Side-chain replacements in a minibinder for a MarR family regulator

The target is a MarR family DNA-binding transcriptional regulator from Actinomycetes, possibly one domain of it: MPDEPAWLTEQETEAWIALAKLVFKLPSALDAQLLRDNNLTLFDYFVLSILSMSPGRTRRLSELAAEVSSSLSRLSNVVKRLELRGLLRRQPDPENPRYTTAALTDAGWDLVVTAAPGHVTAVRRYVIDGLTPHQIEVLREVAYHVTRQVADAADPDTRPC

The starting minibinder has 63 residues: LSFFFFSLLLASLLKFAKKKGGKLTKEDEEEMKEYMKKMYKYNGYKNEEYIEEAFEDFIKRVQ

Predicted starting complex, target first:
């Protein structure tokens, strides 16, 4: 008995399977939408979006990586690809040149502005328009709760006593 | 924290600016700034100076 997990009930299993399918299908659909409409992956769009809302449209790569929950190595590859497309530019941080920053170019800004309405339309089509107001509220509550539980478990300083 | 947050915030602020036809009064800008601050704080961002700087750069760009 001590070697067995607390197995899921039938109801818990059904909920978990539904959530797992959502976790795989929704990002794939949004990725396809952005690729089709704007030649961007979902990850590309998030990086550009963060820069667009940052002071000076600039962030250190290490800060960006933390923000998108990515390794610095993965982010650096994405940033290089986006820079080759002229959407952002890497440069040494003027305050501390050993750090690298990424700054959104005018072309990067224009692409993000062009992409935003279509992305919102996809979010409405895939998720929001098919739900009642009650379902939207429950979705917010459940997603917030689960996301917070995951973050708390990963950070030993925030674990409850 | 929530990396999806920025893409939707951007879309919301752009919609607001487009609805006003790019002729934003000082009152319009304050409404947009308060919305942006509210959304940042809801998503765990506490540094008011950072948020205001981000808004000032955004508003300059859309005008």
């Amino acid at each position: 008995m001590p070697d067995e997990p607390a197995w899921l009930t039938e109801q818990e299993t059904e909920a978990w399977i539904a959530l797992a399918k959502l976790v795989f299908k929704l990002p794939s659909a949004l990725d396809a939408q952005l690729l089709r409409d704007n030649n961007l992956t979902l990850f590309d769009y998030f990086v550009l979006s963060i820069l667009s809302m940052s002071p000076g449209r600039t962030r250190r790569l290490s800060e960006l990586a933390a923000e998108v929950s990515s390794s610095l190595s993965r982010l650096s590859n994405v940033v290089k690809r986006l820079e080759l497309r002229g959407l952002l530019r890497r440069q040494p941080d003027p305050e501390n040149p050993r750090y690298t920053t990424a700054a959104l170019t005018d072309a990067g800004w224009d692409l993000v502005v062009t992409a935003a309405p279509g992305h919102v339309t996809a979010v409405r089509r895939y998720v929001i328009d098919g739900l009642t107001p009650h379902q939207i509220e429950v979705l917010r509550e459940v997603a917030y709760h689960v996301t917070r539980q995951v973050a708390d478990a990963a950070d030993p300083d925030t674990r409850p006593c | 924290l929530s990396f999806f947050f920025f893409s939707l915030l951007l879309a919301s602020l752009l919609k607001f600016a487009k609805k006003k036809g790019g002729k934003l009064t000082k009152e319009d800008e304050e409404e947009m700034k308060e919305y942006m601050k509210k959304m940042y704080k809801y998503n765990g961002y506490k540094n008011e100076e950072y948020i205001e700087e981000a808004f000032e750069d955004f508003i300059k760009r859309v005008q």

Every structure and outcome described here is a computational prediction, and none has been tested experimentally.

The site on the target is mostly helical. The binder's first helix lies against a largely hydrophobic surface that includes target Tyr45, Phe46, Met53 and Val113, with Glu67 alongside. Its second helix also reaches target Met53, and its third covers target Trp109 and the loop around Pro55. Each design is compared with the parent sequence, meaning the best one so far.

The first design, Tyr50Gln + Glu53Trp, is predicted to bind worse. Both original binder residues rest on target Pro55, and Tyr50 also hydrogen bonds to target Arg59. The variant cannot be placed reliably, so its contacts are unknown, and neither replacement can be blamed alone.

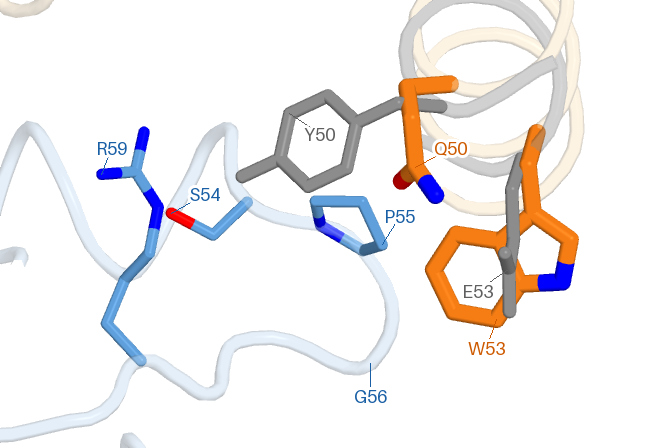
Tyr50Gln + Glu53Trp near target Pro55 and Arg59, with old side chains in gray, new ones in orange and target residues in blue. In every panel, a dashed line is a polar contact in that particular model; some don't hold up in repeat predictions, and the text doesn't count them.

Tyr40Lys gives a large predicted loss. In the parent sequence, this second-helix tyrosine hydrogen bonds to the backbone of target Met53. With lysine, no dependable binding arrangement emerges. A flexible, charged chain probably cannot stand in for a rigid ring that holds a hydroxyl in place.

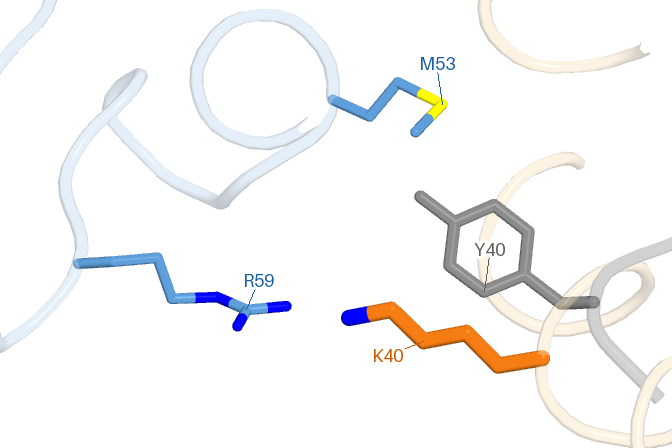
Tyr40Lys beside target Met53 and Arg59.

With Phe3Gly + Tyr50Trp, predicted binding is stronger. Binder Phe3 lies against target Phe46 and Val68, whereas glycine only grazes that area. At binder position 50, tryptophan gives up the hydrogen bond but spreads across target Ser54, Pro55 and Arg59. A broader ring may suit this loop, and less bulk may help the first helix settle, but the effects are not separated. Both replacements are kept.

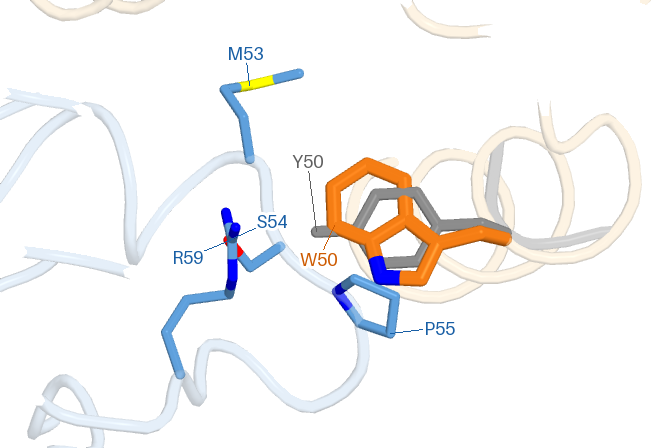
Tyr50Trp with target Ser54, Pro55 and Arg59.

Leu8Val leaves predicted binding about the same. Leucine, on the first helix, only brushes target Val120, and the shorter valine makes no lasting contact, so there seems to be little to lose. The parent sequence stays.

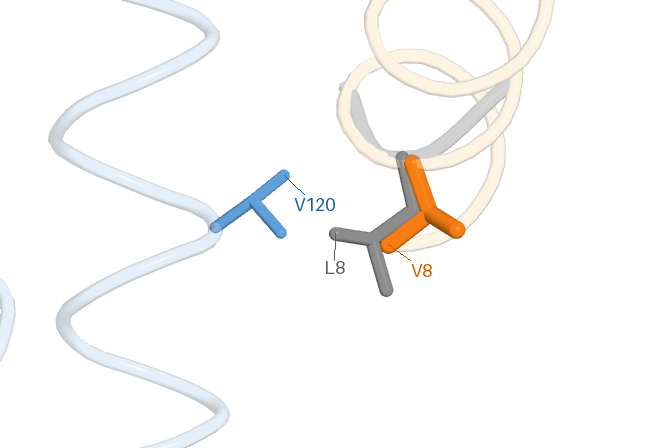
Leu8Val near target Val120.

At the same position, Leu8Met is computed to be favorable. Methionine lightly touches target His119 and Val123 as well as Val120. Its long, flexible chain may reach surface that the branched leucine and valine miss. Met8 joins the parent sequence.

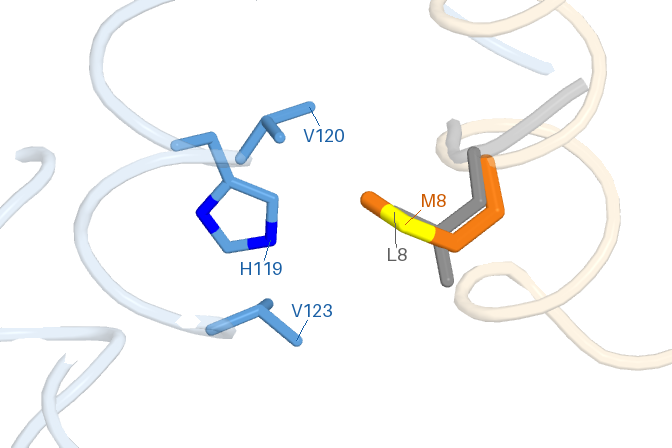
Leu8Met with target His119, Val120 and Val123.

Trp50Met + Asp57Glu brings a predicted loss. Methionine keeps only target Pro55 among the tryptophan's partners. Binder Asp57 hydrogen bonds to the backbone of target Gly56, while the longer glutamate merely rests against that residue. Either change could loosen the third helix, where Val62 also loses touch with target Trp109.

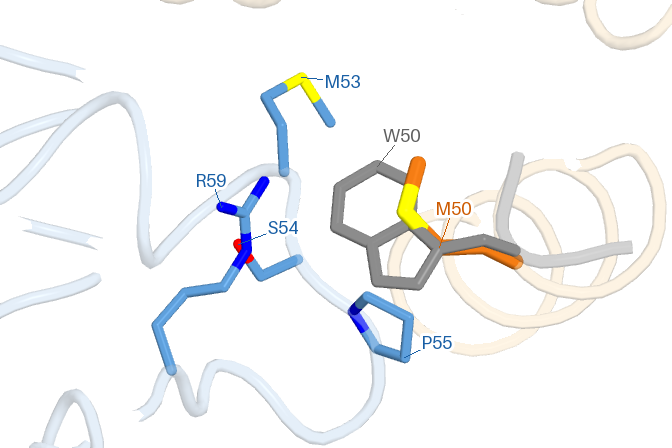
Trp50Met beside target Ser54, Pro55 and Arg59.

The Leu1Ser design is predicted to bind better. Binder Leu1 makes a backbone hydrogen bond to target Glu67. Serine instead sits against target Val68, and binder Ser2 gains a backbone-to-backbone hydrogen bond with Glu67. A smaller first residue may let the chain's end fit more closely. Ser1 is carried forward.

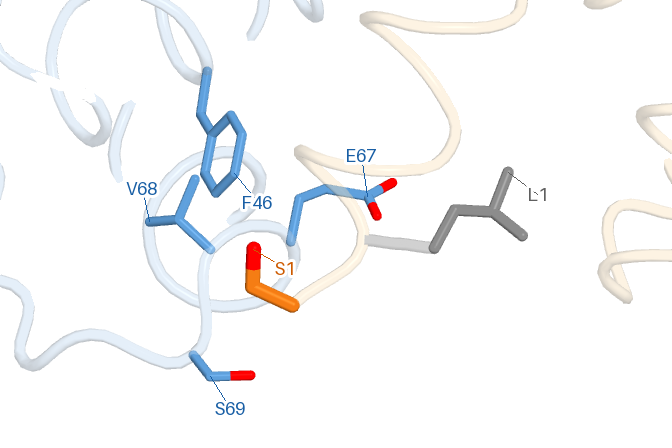
Leu1Ser near target Glu67 and Val68, with the old binder laid onto the new pose.

Predicted binding is much weaker with Ala11Leu. This first-helix alanine just reaches target Ala116 and Val120, and leucine presses on both and on Pro117. Although some contacts appear elsewhere, binder Phe6, Leu13 and Val62 lose theirs with target Glu67, Met53 and Trp109, respectively. The added bulk probably shifts the binder out of its seat.

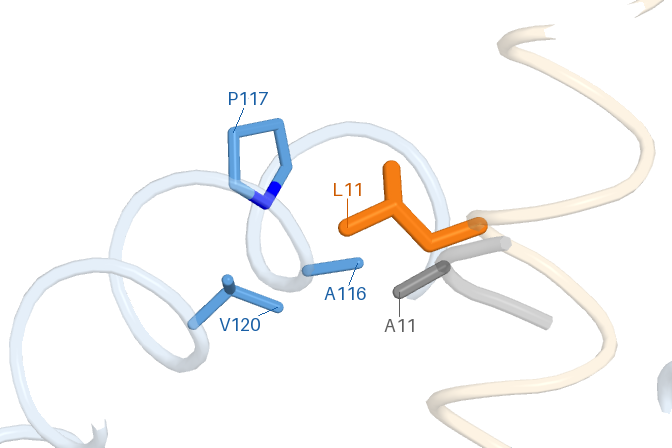
Ala11Leu facing target Ala116, Pro117 and Val120.

Phe4Ala makes essentially no difference to predicted binding. Alanine still meets target Phe46, suggesting that the binder's ring is dispensable here. Binder Met8 and Tyr42 gain contacts while Phe6 loses one. The parent sequence is unchanged.

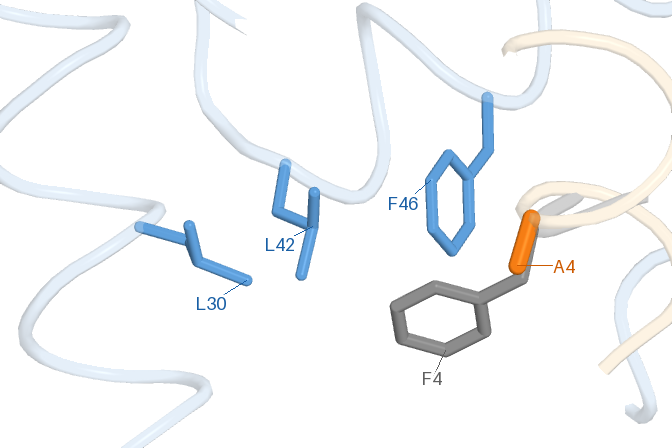
Phe4Ala with target Leu30, Leu42 and Phe46.

Leu14Tyr is computed to be unfavorable. Both side chains lie against target Val113, but binder Phe6 parts from target Glu67 and binder Leu13 from target Met53, despite gains elsewhere. The larger, more polar ring may disturb how the first helix lies.

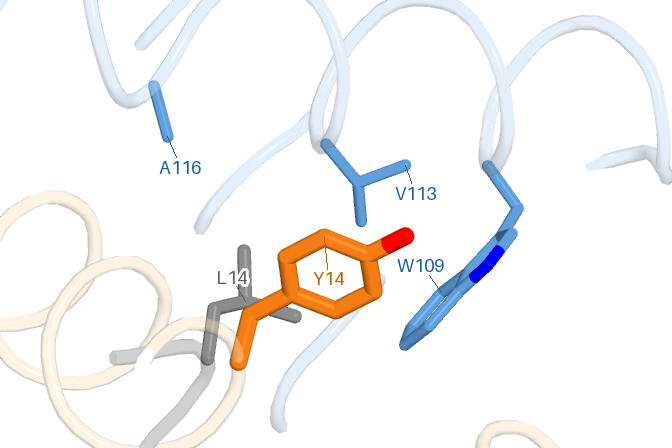
Leu14Tyr near target Trp109, Val113 and Ala116.

Ser1Asp + Ala54Asn is predicted to bind far worse. In the parent sequence, Ser1 touches target Val68, and Ala54 fits against target Ser54 and Pro55. The variant has no trustworthy placement. Aspartate might be repelled by target Glu67, or asparagine might crowd the loop, but both ideas are conjecture.

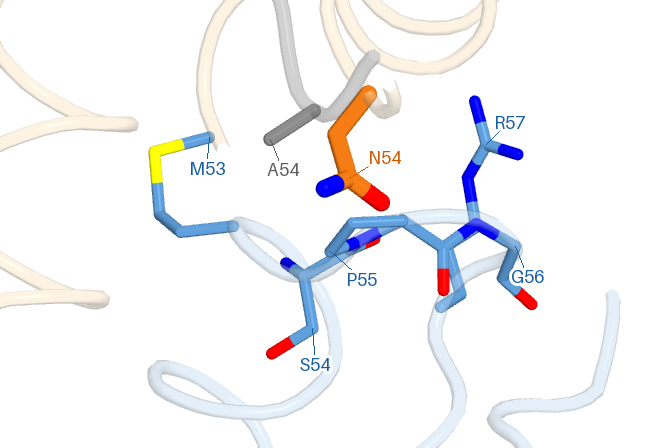
Ala54Asn by target Ser54 and Pro55, with the variant laid onto the earlier design's pose.

For Gly3Met + Ser7Asn, the result is a large predicted loss. Methionine reaches target Phe46 and Val68, as the original phenylalanine does, and asparagine keeps serine's contact with target Tyr45. However, binder Ser1 leaves target Val68, and Ser2 loses its packing and backbone-to-backbone bond with target Glu67. Bulk at position 3 may displace the chain's end, though Asn7 could also contribute.

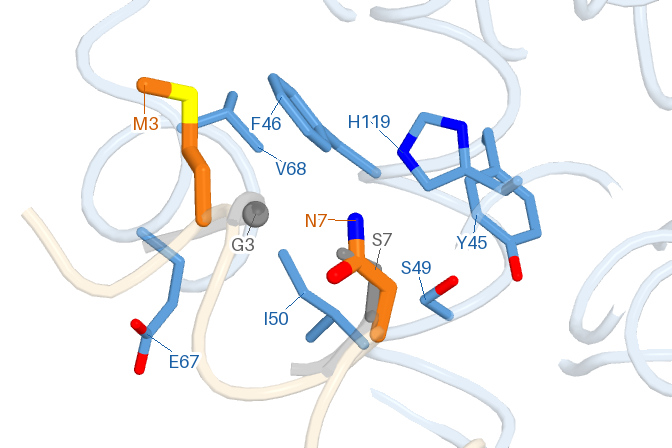
Gly3Met + Ser7Asn among target Tyr45, Phe46, Glu67 and Val68.

Ser2Asn + Ala17Val yields a predicted gain. Asparagine makes the same kinds of contact with target Glu67 as serine, and neither residue at binder position 17 steadily touches the target. Binder Ser1 picks up target Phe46, but the contacts do not clearly explain the result. Both replacements enter the parent sequence.

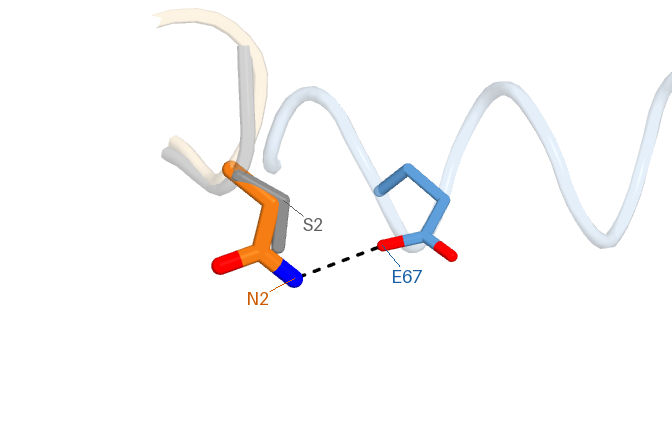
Ser2Asn next to target Glu67.

Ser7Ala is computed to be about neutral. Either small side chain rests on target Tyr45, which suggests that the serine hydroxyl adds little. The parent sequence keeps Ser7.

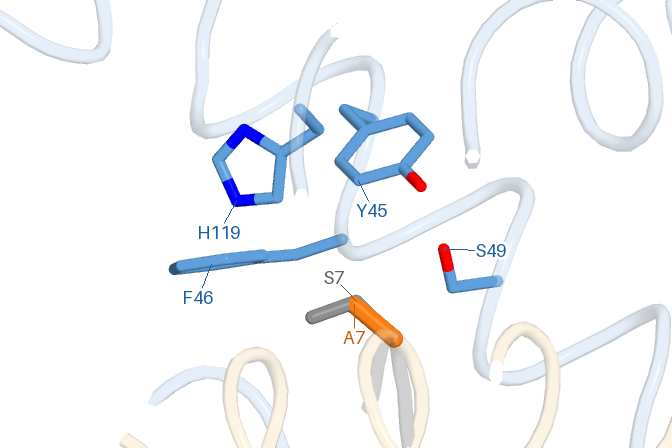
Ser7Ala with target Tyr45, Phe46 and Ser49.

With Phe4Met + Leu14Gly, predicted binding is weaker. Methionine maintains the contact with target Phe46, but glycine no longer reaches target Val113. Since position 4 tolerates alanine, and glycine tends to destabilize helices, Leu14Gly is the likelier cause, although it is not tested alone.

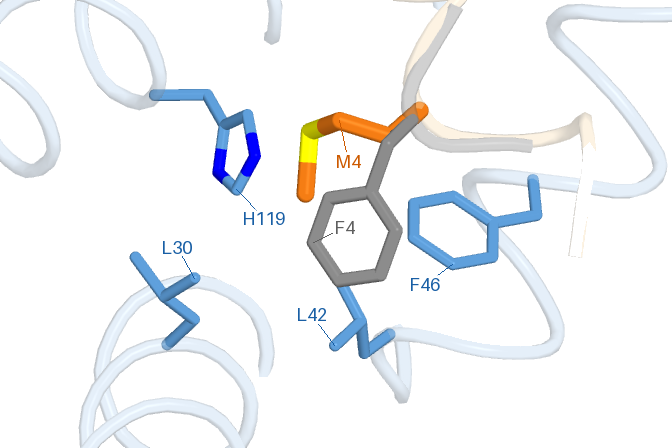
Phe4Met near target Leu30, Leu42 and Phe46.

Phe4Ala + Phe55Ala is predicted to bind better. Binder Ala4 only skims target Phe46, which binder Ser7 now contacts, and binder Met8 settles onto target Val120. Binder position 55 has no steady target contact before or after. Because Phe4Ala alone is neutral in an earlier parent sequence, the gain may involve an indirect effect of Phe55Ala or of the combination. Both are kept.

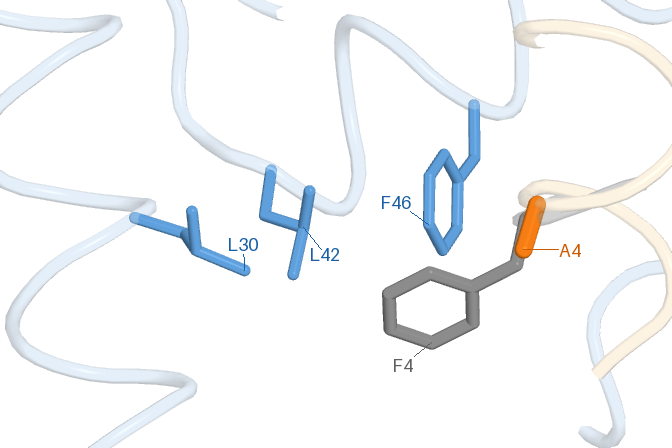
Phe4Ala beside target Leu30, Leu42 and Phe46.

This last design is the best overall: SNGAFFSMLLASLLKFVKKKGGKLTKEDEEEMKEYMKKMYKYNGYKNEEWIEEAAEDFIKRVQ

It carries Leu1Ser + Ser2Asn + Phe3Gly + Phe4Ala + Leu8Met + Ala17Val + Tyr50Trp + Phe55Ala. It is predicted to bind far better than the starting design, and its interface is modelled with confidence.

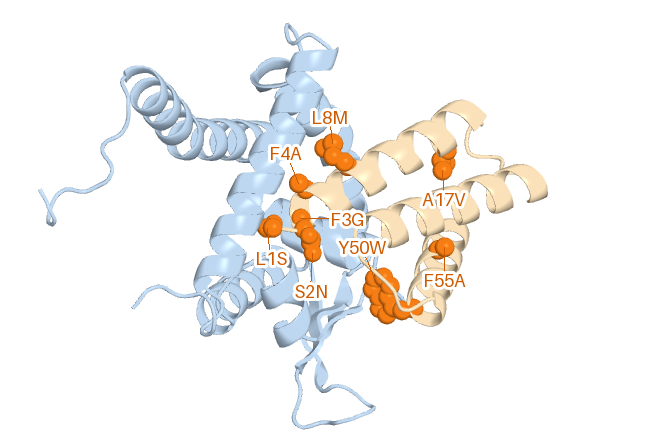
The final complex, with the target in pale blue, the binder in pale orange and side chains that differ from the start as orange spheres.

For this target, the predictions favor a binder whose first helix starts with compact residues and continues with a hydrophobic face. Binder Ser1 and Asn2 meet target Val68 and Glu67, with glycine at position 3 and no need for a ring at 4. Binder Phe6, Leu9, Leu10 and Leu13 surround target Met53, and binder Phe58, Arg61 and Val62 cover target Trp109, though none of these is tested by replacement. The preferred side chains are serine or alanine at binder position 7, methionine at 8, alanine at 11 and leucine at 14.

Along the target's stretch from Met53 to Arg59, the predictions favor keeping binder Tyr40 and Asp57 for their hydrogen bonds to the target backbone, with a broad aromatic ring at 50 and a small residue at 54. They argue most directly against leucine at 11, tyrosine at 14 and lysine at 40. Bulk at binder position 3 or 54 and an acid at position 1 also look risky, but that evidence, like that for positions 50 and 57, comes only from paired replacements.